# Shaping a minibinder against a RelE/ParE family toxin

The target was a RelE/ParE family toxin from a type II toxin-antitoxin system of Cyclobacteriaceae.

Target sequence, possibly one domain of the protein: MKYSLHFIEEARLDIKEAFQWYDSKLPELGNSFLDSLYKSLEVIERNPYQYQIQLRSIRKAVLKRFPYLVIFTIKGQRVIVLGVIHSSRNPTVWKKRT

Starting minibinder, 77 residues: DDEDDYFNFSFFLRVYIAIRRFARRPSDPSKSLSPKDRKRERSTLRALLRQALDGNFSTERMLRIARRFFRRFLRRQ

Folding the sequences together gives this model.
């Protein structure tokens, strides 16, 4: 069973910022970040409930090879991505988005 | 309208990954895209990223960009 992915504007900006930062560091590194993100999103799409609730209805997934978290919630058959946040950031950054 | 915008970003990621997988599929690991083809891949990916991440991108525009990229390779068959 597959859920539809939706991104709030702040999450899209998170992805843009992370991509631009990695792309500025080494050739192909921004593309590798998007590859890792896409693989993580595929896993979430297949079974988003496998991730434990962190706060209220919010769940998080850790990206492979990059220190980023995908912050999301589930509403019906929709996975709503609330953020793509560096794992060192204070949780208050994405808590305001709920 | 809002559902179209959310779907467009998810669809962007699928198109983006498809282009990268296509560009990284040489039959011989020692082979790589020509300098011109690598430049074209990079330009296409940048165009897709700009459109999708700014939130004003339609599925039709993404398909047009993708078709233009793949047309270079499909016509050679």
């Amino acid at each position: 069973m597959k859920y539809s992915l939706h991104f709030i504007e702040e999450a899209r900006l998170d992805i843009k910022e992370a991509f631009q930062w990695y792309d500025s560091k080494l050739p192909e590194l921004g593309n590798s970040f998007l590859d890792s993100l896409y693989k993580s999103l595929e896993v979430i799409e297949r079974n988003p409930y496998q991730y434990q609730i962190q706060l209220r209805s919010i769940r998080k997934a850790v990206l492979k090879r990059f220190p980023y978290l995908v912050i999301f919630t589930i509403k019906g058959q929709r996975v709503i991505v609330l953020g793509v946040i560096h794992s060192s950031r204070n949780p208050t950054v994405w808590k305001k988005r709920t | 309208d809002d559902e179209d915008d959310y779907f467009n970003f998810s669809f962007f990621l699928r198109v983006y990954i498809a282009i990268r997988r296509f560009a990284r599929r040489p039959s011989d690991p020692s082979k790589s895209l020509s300098p011109k083809d690598r430049k074209r891949e990079r330009s296409t990916l940048r165009a897709l990223l700009r459109q999708a991440l700014d939130g004003n991108f339609s599925t039709e525009r993404m398909l047009r960009i993708a078709r233009r990229f793949f047309r270079r390779f499909l016509r050679r068959q």

The site on the target combined a strand bearing His6 and Phe7 with helices presenting Ile15, Phe19, Leu34 and Tyr38. Polar and charged residues, including Arg12, Lys16, Glu28, Asn31, Asp35 and Arg78, accompanied this hydrophobic surface. The starting binder made most of its contacts through helix 1, while helix 2 reached target Lys16 and Phe19.

All structures were predicted, and every verdict on binding was calculated from them rather than measured. Each step was compared with the parent, the best design up to that point.

## Step 1: L53N and D54E

The substitutions L53N and D54E were disfavored by the calculation. In the parent, Leu53 on helix 2 rested against target Lys16, and the adjacent loop residue Asp54 formed a salt bridge with the same lysine. The variant could not be placed reliably on the target. Since glutamate kept the negative charge, the loss of a hydrophobic side chain at position 53 seemed the likelier cause, although neither change was isolated.

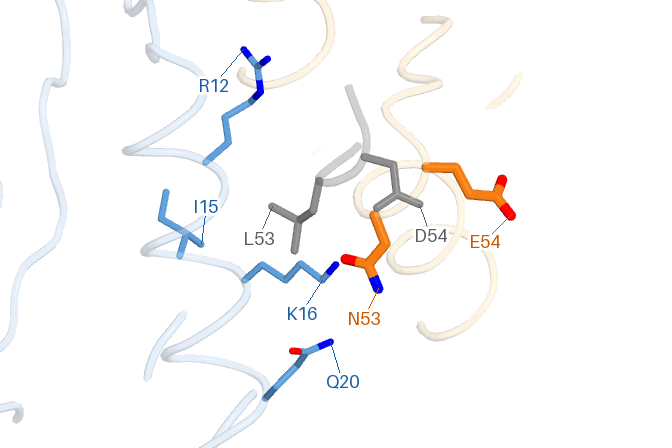
L53N and D54E near target Ile15 and Lys16, with old side chains in gray, new ones in orange and target residues in blue. The close-ups each come from a single predicted structure, whose polar contacts are dashed; the description keeps to bonds found in a majority of the models.

## Step 2: Y6M and F9V

Combining Y6M with F9V gave a poorer predicted binder. On helix 1 of the parent, Tyr6 lay against target His6 and Phe7, and Phe9 sat among target Phe7, Arg12 and Ile15. With both rings removed, no dependable binding mode emerged. Valine is short and favors helices only weakly, so it may have been an inadequate replacement for Phe9.

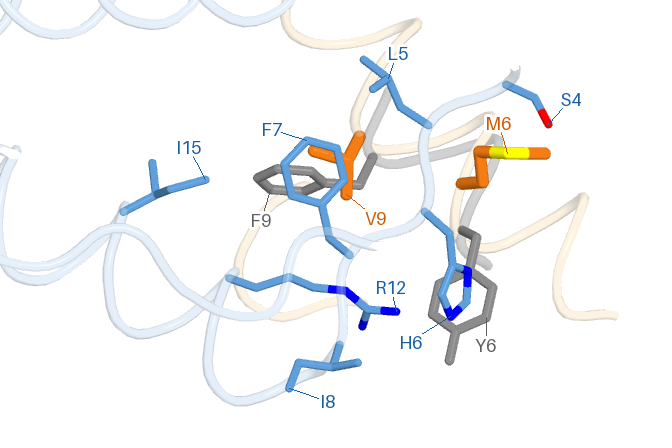
Y6M and F9V beside target His6, Phe7, Arg12 and Ile15.

## Step 3: E3K, F9A, L13F and R14N

With E3K, F9A, L13F and R14N, all in helix 1, the modelled interface deteriorated. The parent's Glu3 had paired with target Arg78, Phe9 and Leu13 had both touched target Phe7, and Arg14 had reached target Tyr38 and Glu45. The variant's position was uncertain. Charge reversal near Arg78 and a cavity left by Phe9 were both plausible causes.

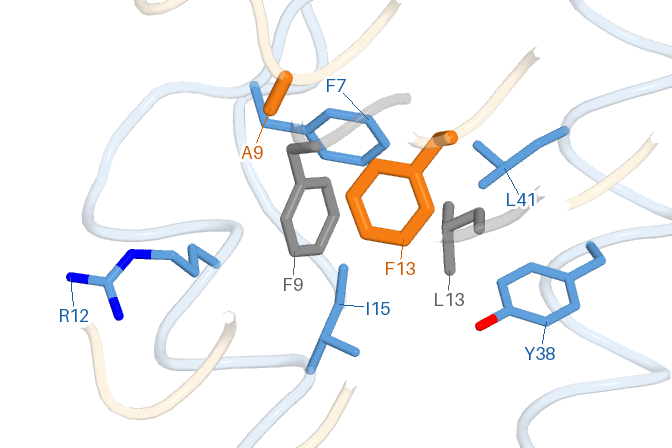
L13F and F9A with target Phe7, Arg12, Ile15 and Tyr38.

## Step 4: Y6P, S58F, L63V and F73A

The set Y6P, S58F, L63V and F73A was predicted to destabilize the complex, and the starting design remained the parent. Of these binder positions, only Tyr6 had steadily touched the target, while the others lay in a loop and helix 3. No reliable arrangement was found for the variant. Proline lacks an amide hydrogen and may have distorted helix 1 beside the target strand, though the other substitutions could have disturbed the fold.

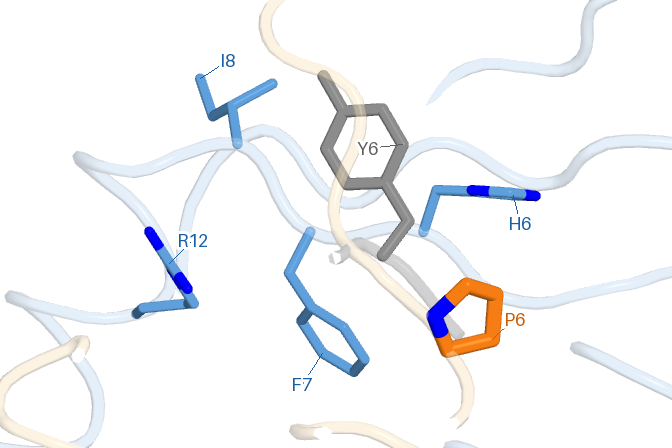
Y6P beside target His6, Phe7, Ile8 and Arg12.

## Step 5: I17V and L53F

The substitutions I17V and L53F were favored by the calculation, and both were carried forward. On helix 1, Val17 kept isoleucine's contact with target Tyr38 but no longer reached Asp35. On helix 2, Phe53 retained the contact with target Lys16 and extended to Ile15. The larger ring probably covered more hydrophobic surface, but its contribution could not be separated from that of Val17.

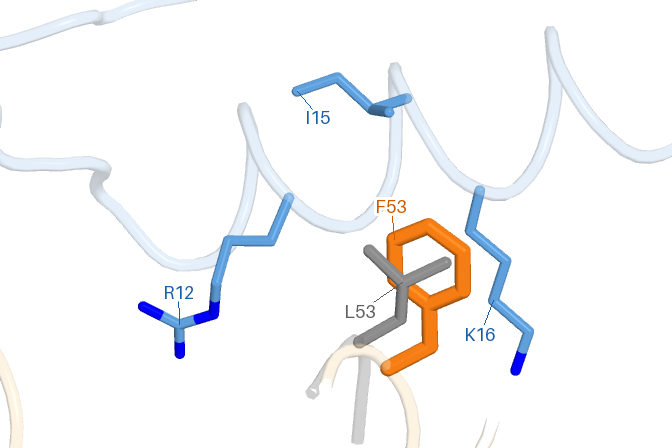
L53F with target Arg12, Ile15 and Lys16.

## Step 6: Y6A and T59V

With Y6A and T59V, the modelled interface improved, and this variant became the parent. In the preceding design, binder Tyr6 had touched only target His6. Ala6 met both His6 and Phe7 and formed a backbone-to-backbone hydrogen bond with the latter, which binder Ser10 now also contacted. Position 59, in helix 3, made no lasting target contact before or after.

A small, helix-favoring residue may have let the binder backbone approach the strand, as the bulkier methionine and the rigid proline might not. An indirect effect of Val59 remained possible.

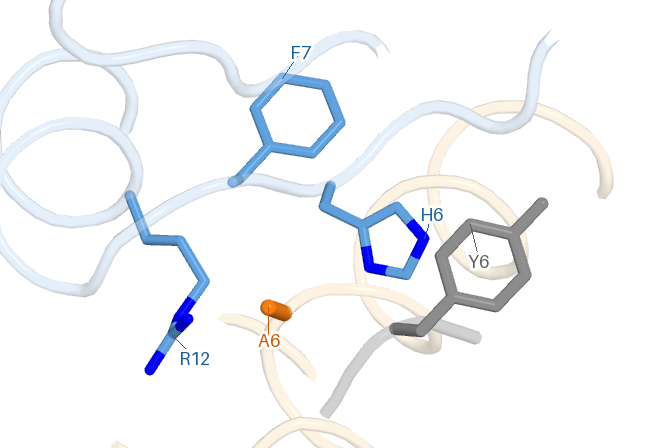
Y6A near target His6, Phe7 and Arg12, with the old binder laid onto the new pose.

## Step 7: F7R and I19L

The pair F7R and I19L produced a much poorer predicted binder. The binder's own Phe7, in helix 1, had lain against target Ser4 and His6, whereas Arg7 kept only His6. A salt bridge between binder Arg21 and target Glu42 also disappeared. Binder position 19 had no steady target contact in either form, so any effect there was presumably indirect. These modest changes did not readily explain so large a decline.

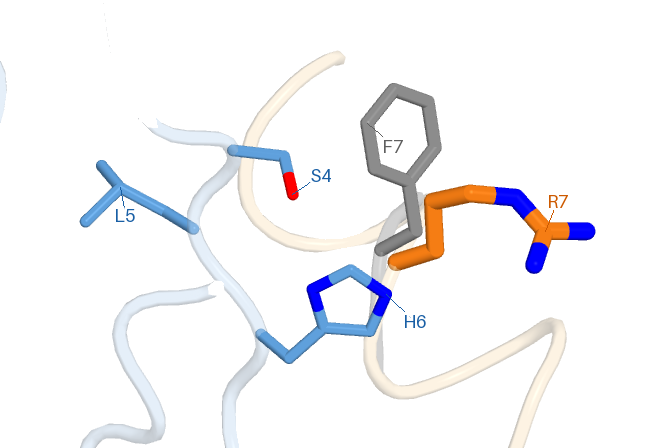
F7R beside target Ser4, Leu5 and His6.

## Step 8: D1N, F7R, R20H and K36E

The set D1N, F7R, R20H and K36E produced a better predicted binder, and all four substitutions passed into the parent. On helix 1, Arg20 had formed salt bridges with target Glu28 and Asp35, whereas His20 kept only the contact with Asn31. However, binder Arg21 now paired with target Asp35, and binder Tyr16 settled against Asn31. Binder Ala6 and Ser10 lost contacts with target His6 and Phe7, respectively, and positions 1 and 36 stayed off the interface.

A better fit around Asn31 may have outweighed the losses. Arg7 again touched only target His6, which suggested that the decline in step 7 arose from I19L or from that particular combination.

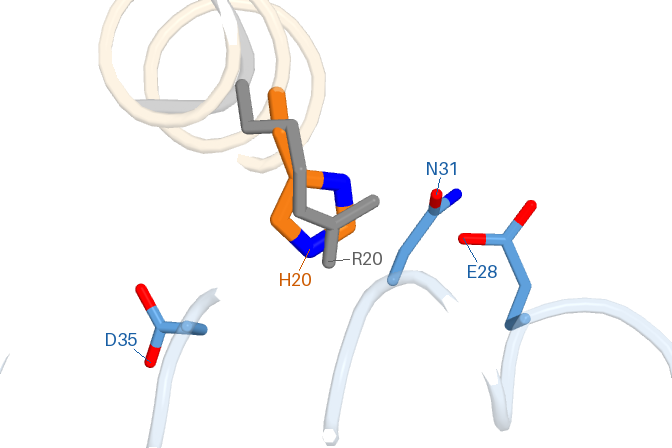
R20H with target Glu28, Asn31 and Asp35.

## Step 9: Y16H and R24M

Introducing Y16H and R24M made the modelled interface deteriorate sharply. Binder His16 preserved the hydrogen bond to target Asn31 and the contact with Leu34, but not tyrosine's packing against Asn31. Met24, also in helix 1, only grazed target Glu28, with which Arg24 had formed a salt bridge. Binder Leu49 lost target Phe19 as well. New contacts, including a hydrogen bond from binder His20 to Glu28, apparently could not compensate for the smaller ring and missing charge.

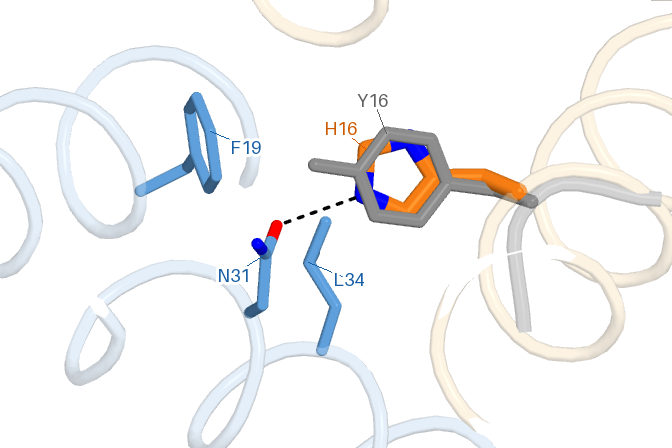
Y16H among target Phe19, Asn31 and Leu34.

## Step 10: D2Q and Y16L

The calculation strongly disfavored D2Q with Y16L. The parent's Asp2 had formed a salt bridge with target Arg12, despite lying near the like-charged Glu9, and Tyr16 had engaged target Asn31 and Leu34. The variant had no well-defined placement. Leucine cannot supply a side-chain hydrogen bond, so this result and step 9 hinted that position 16 needed both size and polarity, although each included a second substitution.

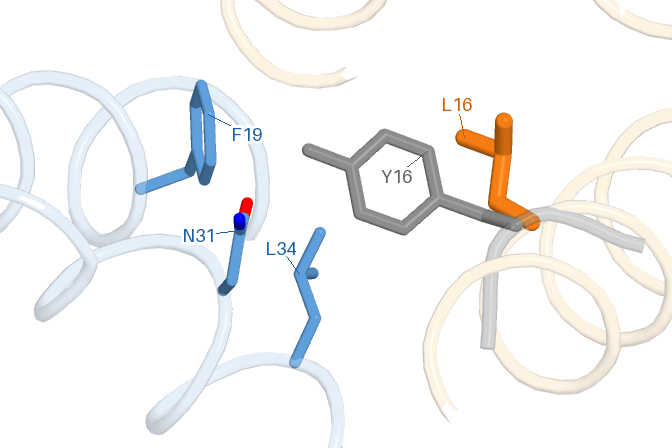
Y16L with target Phe19, Asn31 and Leu34.

## Step 11: D5L and L45Y

Together, D5L and L45Y were predicted to destabilize the complex greatly. Binder Leu5, like the aspartate before it, only brushed target Arg12, and Tyr45 on helix 2 lost leucine's marginal contact with target Asn31. Binder Leu13 shifted from target Phe7 to Tyr38, while Ala6 and Ser10 regained contacts with the strand. Removing a negative charge near Arg12 or displacing helix 1 may have mattered, but the contacts gave no clear explanation.

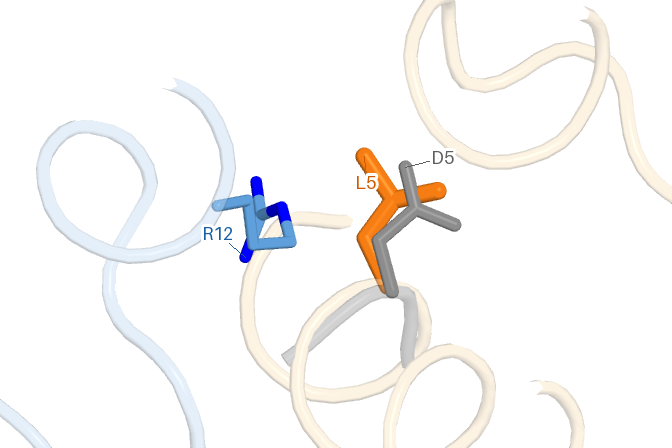
D5L beside target Arg12.

## Step 12: R14L, V17D, R21N and L45M

A far poorer predicted binder resulted from R14L, V17D, R21N and L45M. In the parent, Arg14 and Val17 both leaned on target Tyr38, Arg21 paired with target Asp35, and Leu45 was peripheral. The variant could not be positioned with confidence. Asp17 would put a negative charge at a hydrophobic contact near Asp35, just as R21N removed a compensating positive charge, a combination likely to be costly.

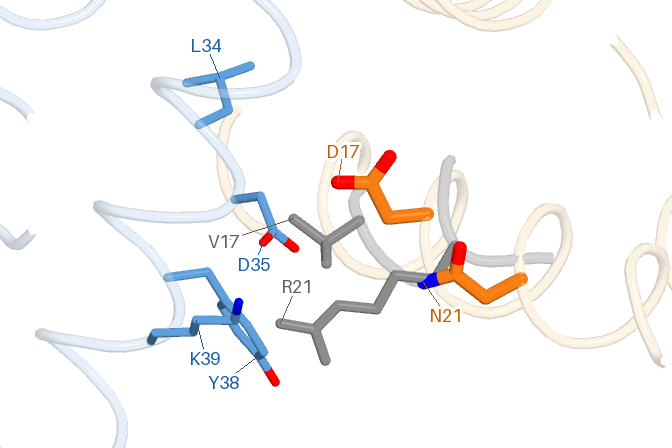
R21N and V17D near target Asp35, Tyr38 and Lys39, with the variant laid onto the earlier design's pose.

## Step 13: E3Q and F53S

The substitutions E3Q and F53S were heavily disfavored by the calculation. Binder Glu3 had supplied the salt bridge to target Arg78, and Phe53 by now spanned target Ile15, Lys16 and Phe19. No trustworthy model of the complex was obtained. Serine, like asparagine in step 1, was probably too small and polar for this patch, though neutralizing Glu3 may also have contributed.

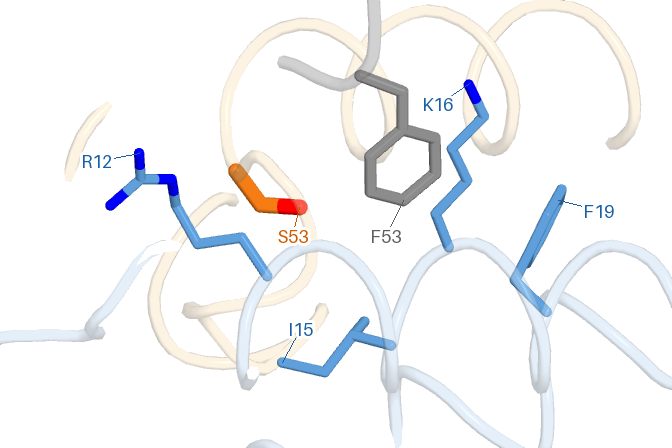
F53S near target Ile15, Lys16 and Phe19, with the variant laid onto the earlier design's pose.

## Step 14: F9L and L13V

With F9L and L13V, the modelled interface deteriorated markedly. The parent's Phe9 and Leu13 had both pressed against target Phe7, with Phe9 also reaching Arg12 and Ile15. The variant's binding mode was unresolved. Both replacements were hydrophobic but smaller, which suggested that this region depended on side-chain volume and shape as well as hydrophobicity.

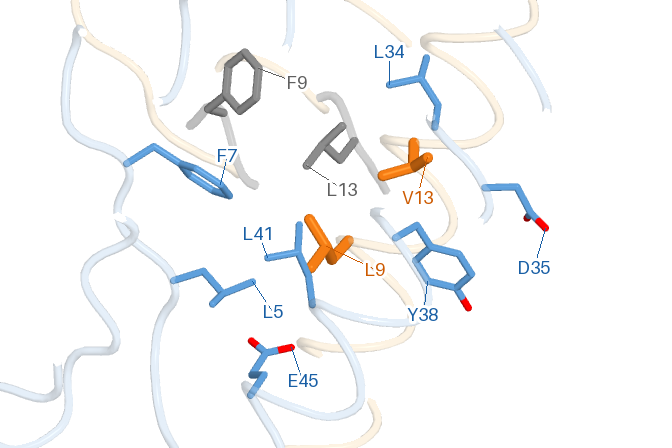
L13V and F9L with target Leu5, Phe7, Leu34 and Tyr38.

## Step 15: S10A, V17F, R21Y and R24Q

The variant carrying S10A, V17F, R21Y and R24Q was a much poorer predicted binder. Its Ala10 lay against target Leu5 and Phe7, and its Phe17 spread over target Leu34, Asp35 and Tyr38. However, binder Tyr21, while touching Tyr38, replaced the salt bridge to Asp35 with a hydrogen bond, and Gln24 lost target Glu28. Binder Tyr16 and His20 no longer packed against target Asn31, and Arg14 moved from target Tyr38 to Glu45. The added hydrophobic contact seemingly failed to offset the disruption of this polar region.

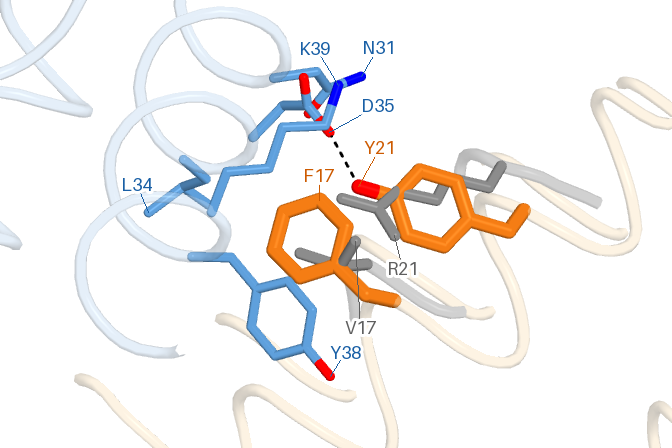
V17F and R21Y with target Leu34, Asp35, Tyr38 and Lys39.

## Step 16: R14V and L49W

Pairing R14V with L49W was predicted to destabilize the complex severely. In the parent, Arg14 lay along target Tyr38, and Leu49 on helix 2 met target Phe19. The variant found no convincing position. Valine may have been too short to reach the tyrosine, or tryptophan too bulky for the space beside Phe19.

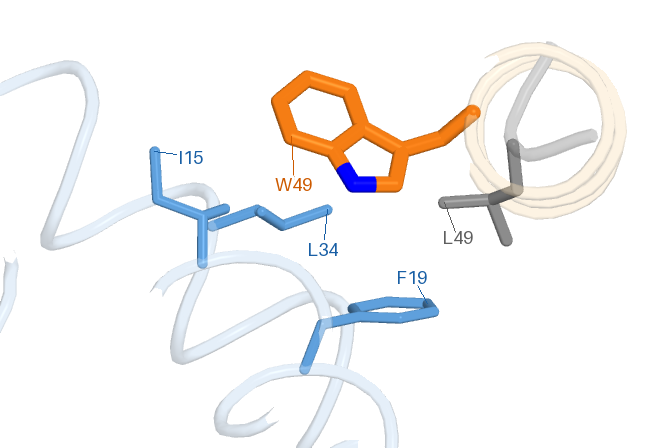
L49W among target Ile15, Phe19 and Leu34.

## The resulting design

The best design was the variant from step 8, a far better predicted binder than the start, with a confidently modelled interface. It carried D1N, Y6A, F7R, I17V, R20H, K36E, L53F and T59V.

Final sequence: NDEDDARNFSFFLRVYVAIHRFARRPSDPSKSLSPEDRKRERSTLRALLRQAFDGNFSVERMLRIARRFFRRFLRRQ

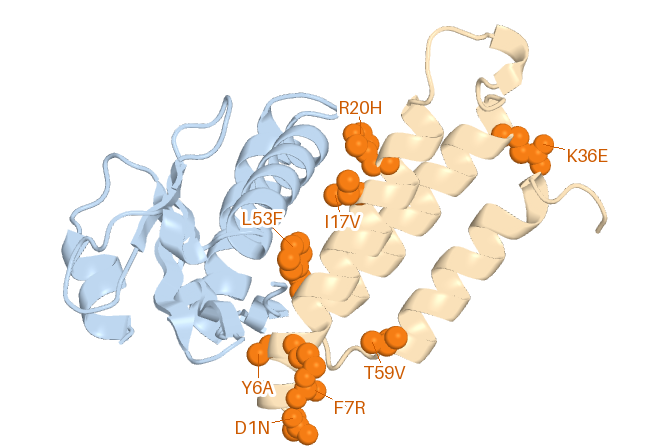
The final complex, with the target in pale blue, the binder in pale orange and side chains that differ from the start as orange spheres.

## What this target wants from a binder

Because substitutions always came in groups, preferences at single positions were inferences. The predictions favored a closely fitted hydrophobic center, with binder Phe9 and Leu13 against target Phe7, and a compact Val17 and long Arg14 against target Tyr38. On helix 2, they favored Leu49 beside target Phe19 and an aromatic residue at position 53 across target Ile15, Lys16 and Phe19. Alanine suited binder position 6, where the backbone hydrogen-bonded to the target strand.

Around this center, the predictions favored binder Tyr16 and His20 at target Asn31, along with complementary charges: binder Asp2 and Glu3 facing target Arg12 and Arg78, and binder Arg21 and Arg24 facing target Asp35 and Glu28. They disfavored variants that shrank binder residues 9 or 16, made position 53 small and polar, removed those charges, or put proline at 6, aspartate or phenylalanine at 17, or tryptophan at 49.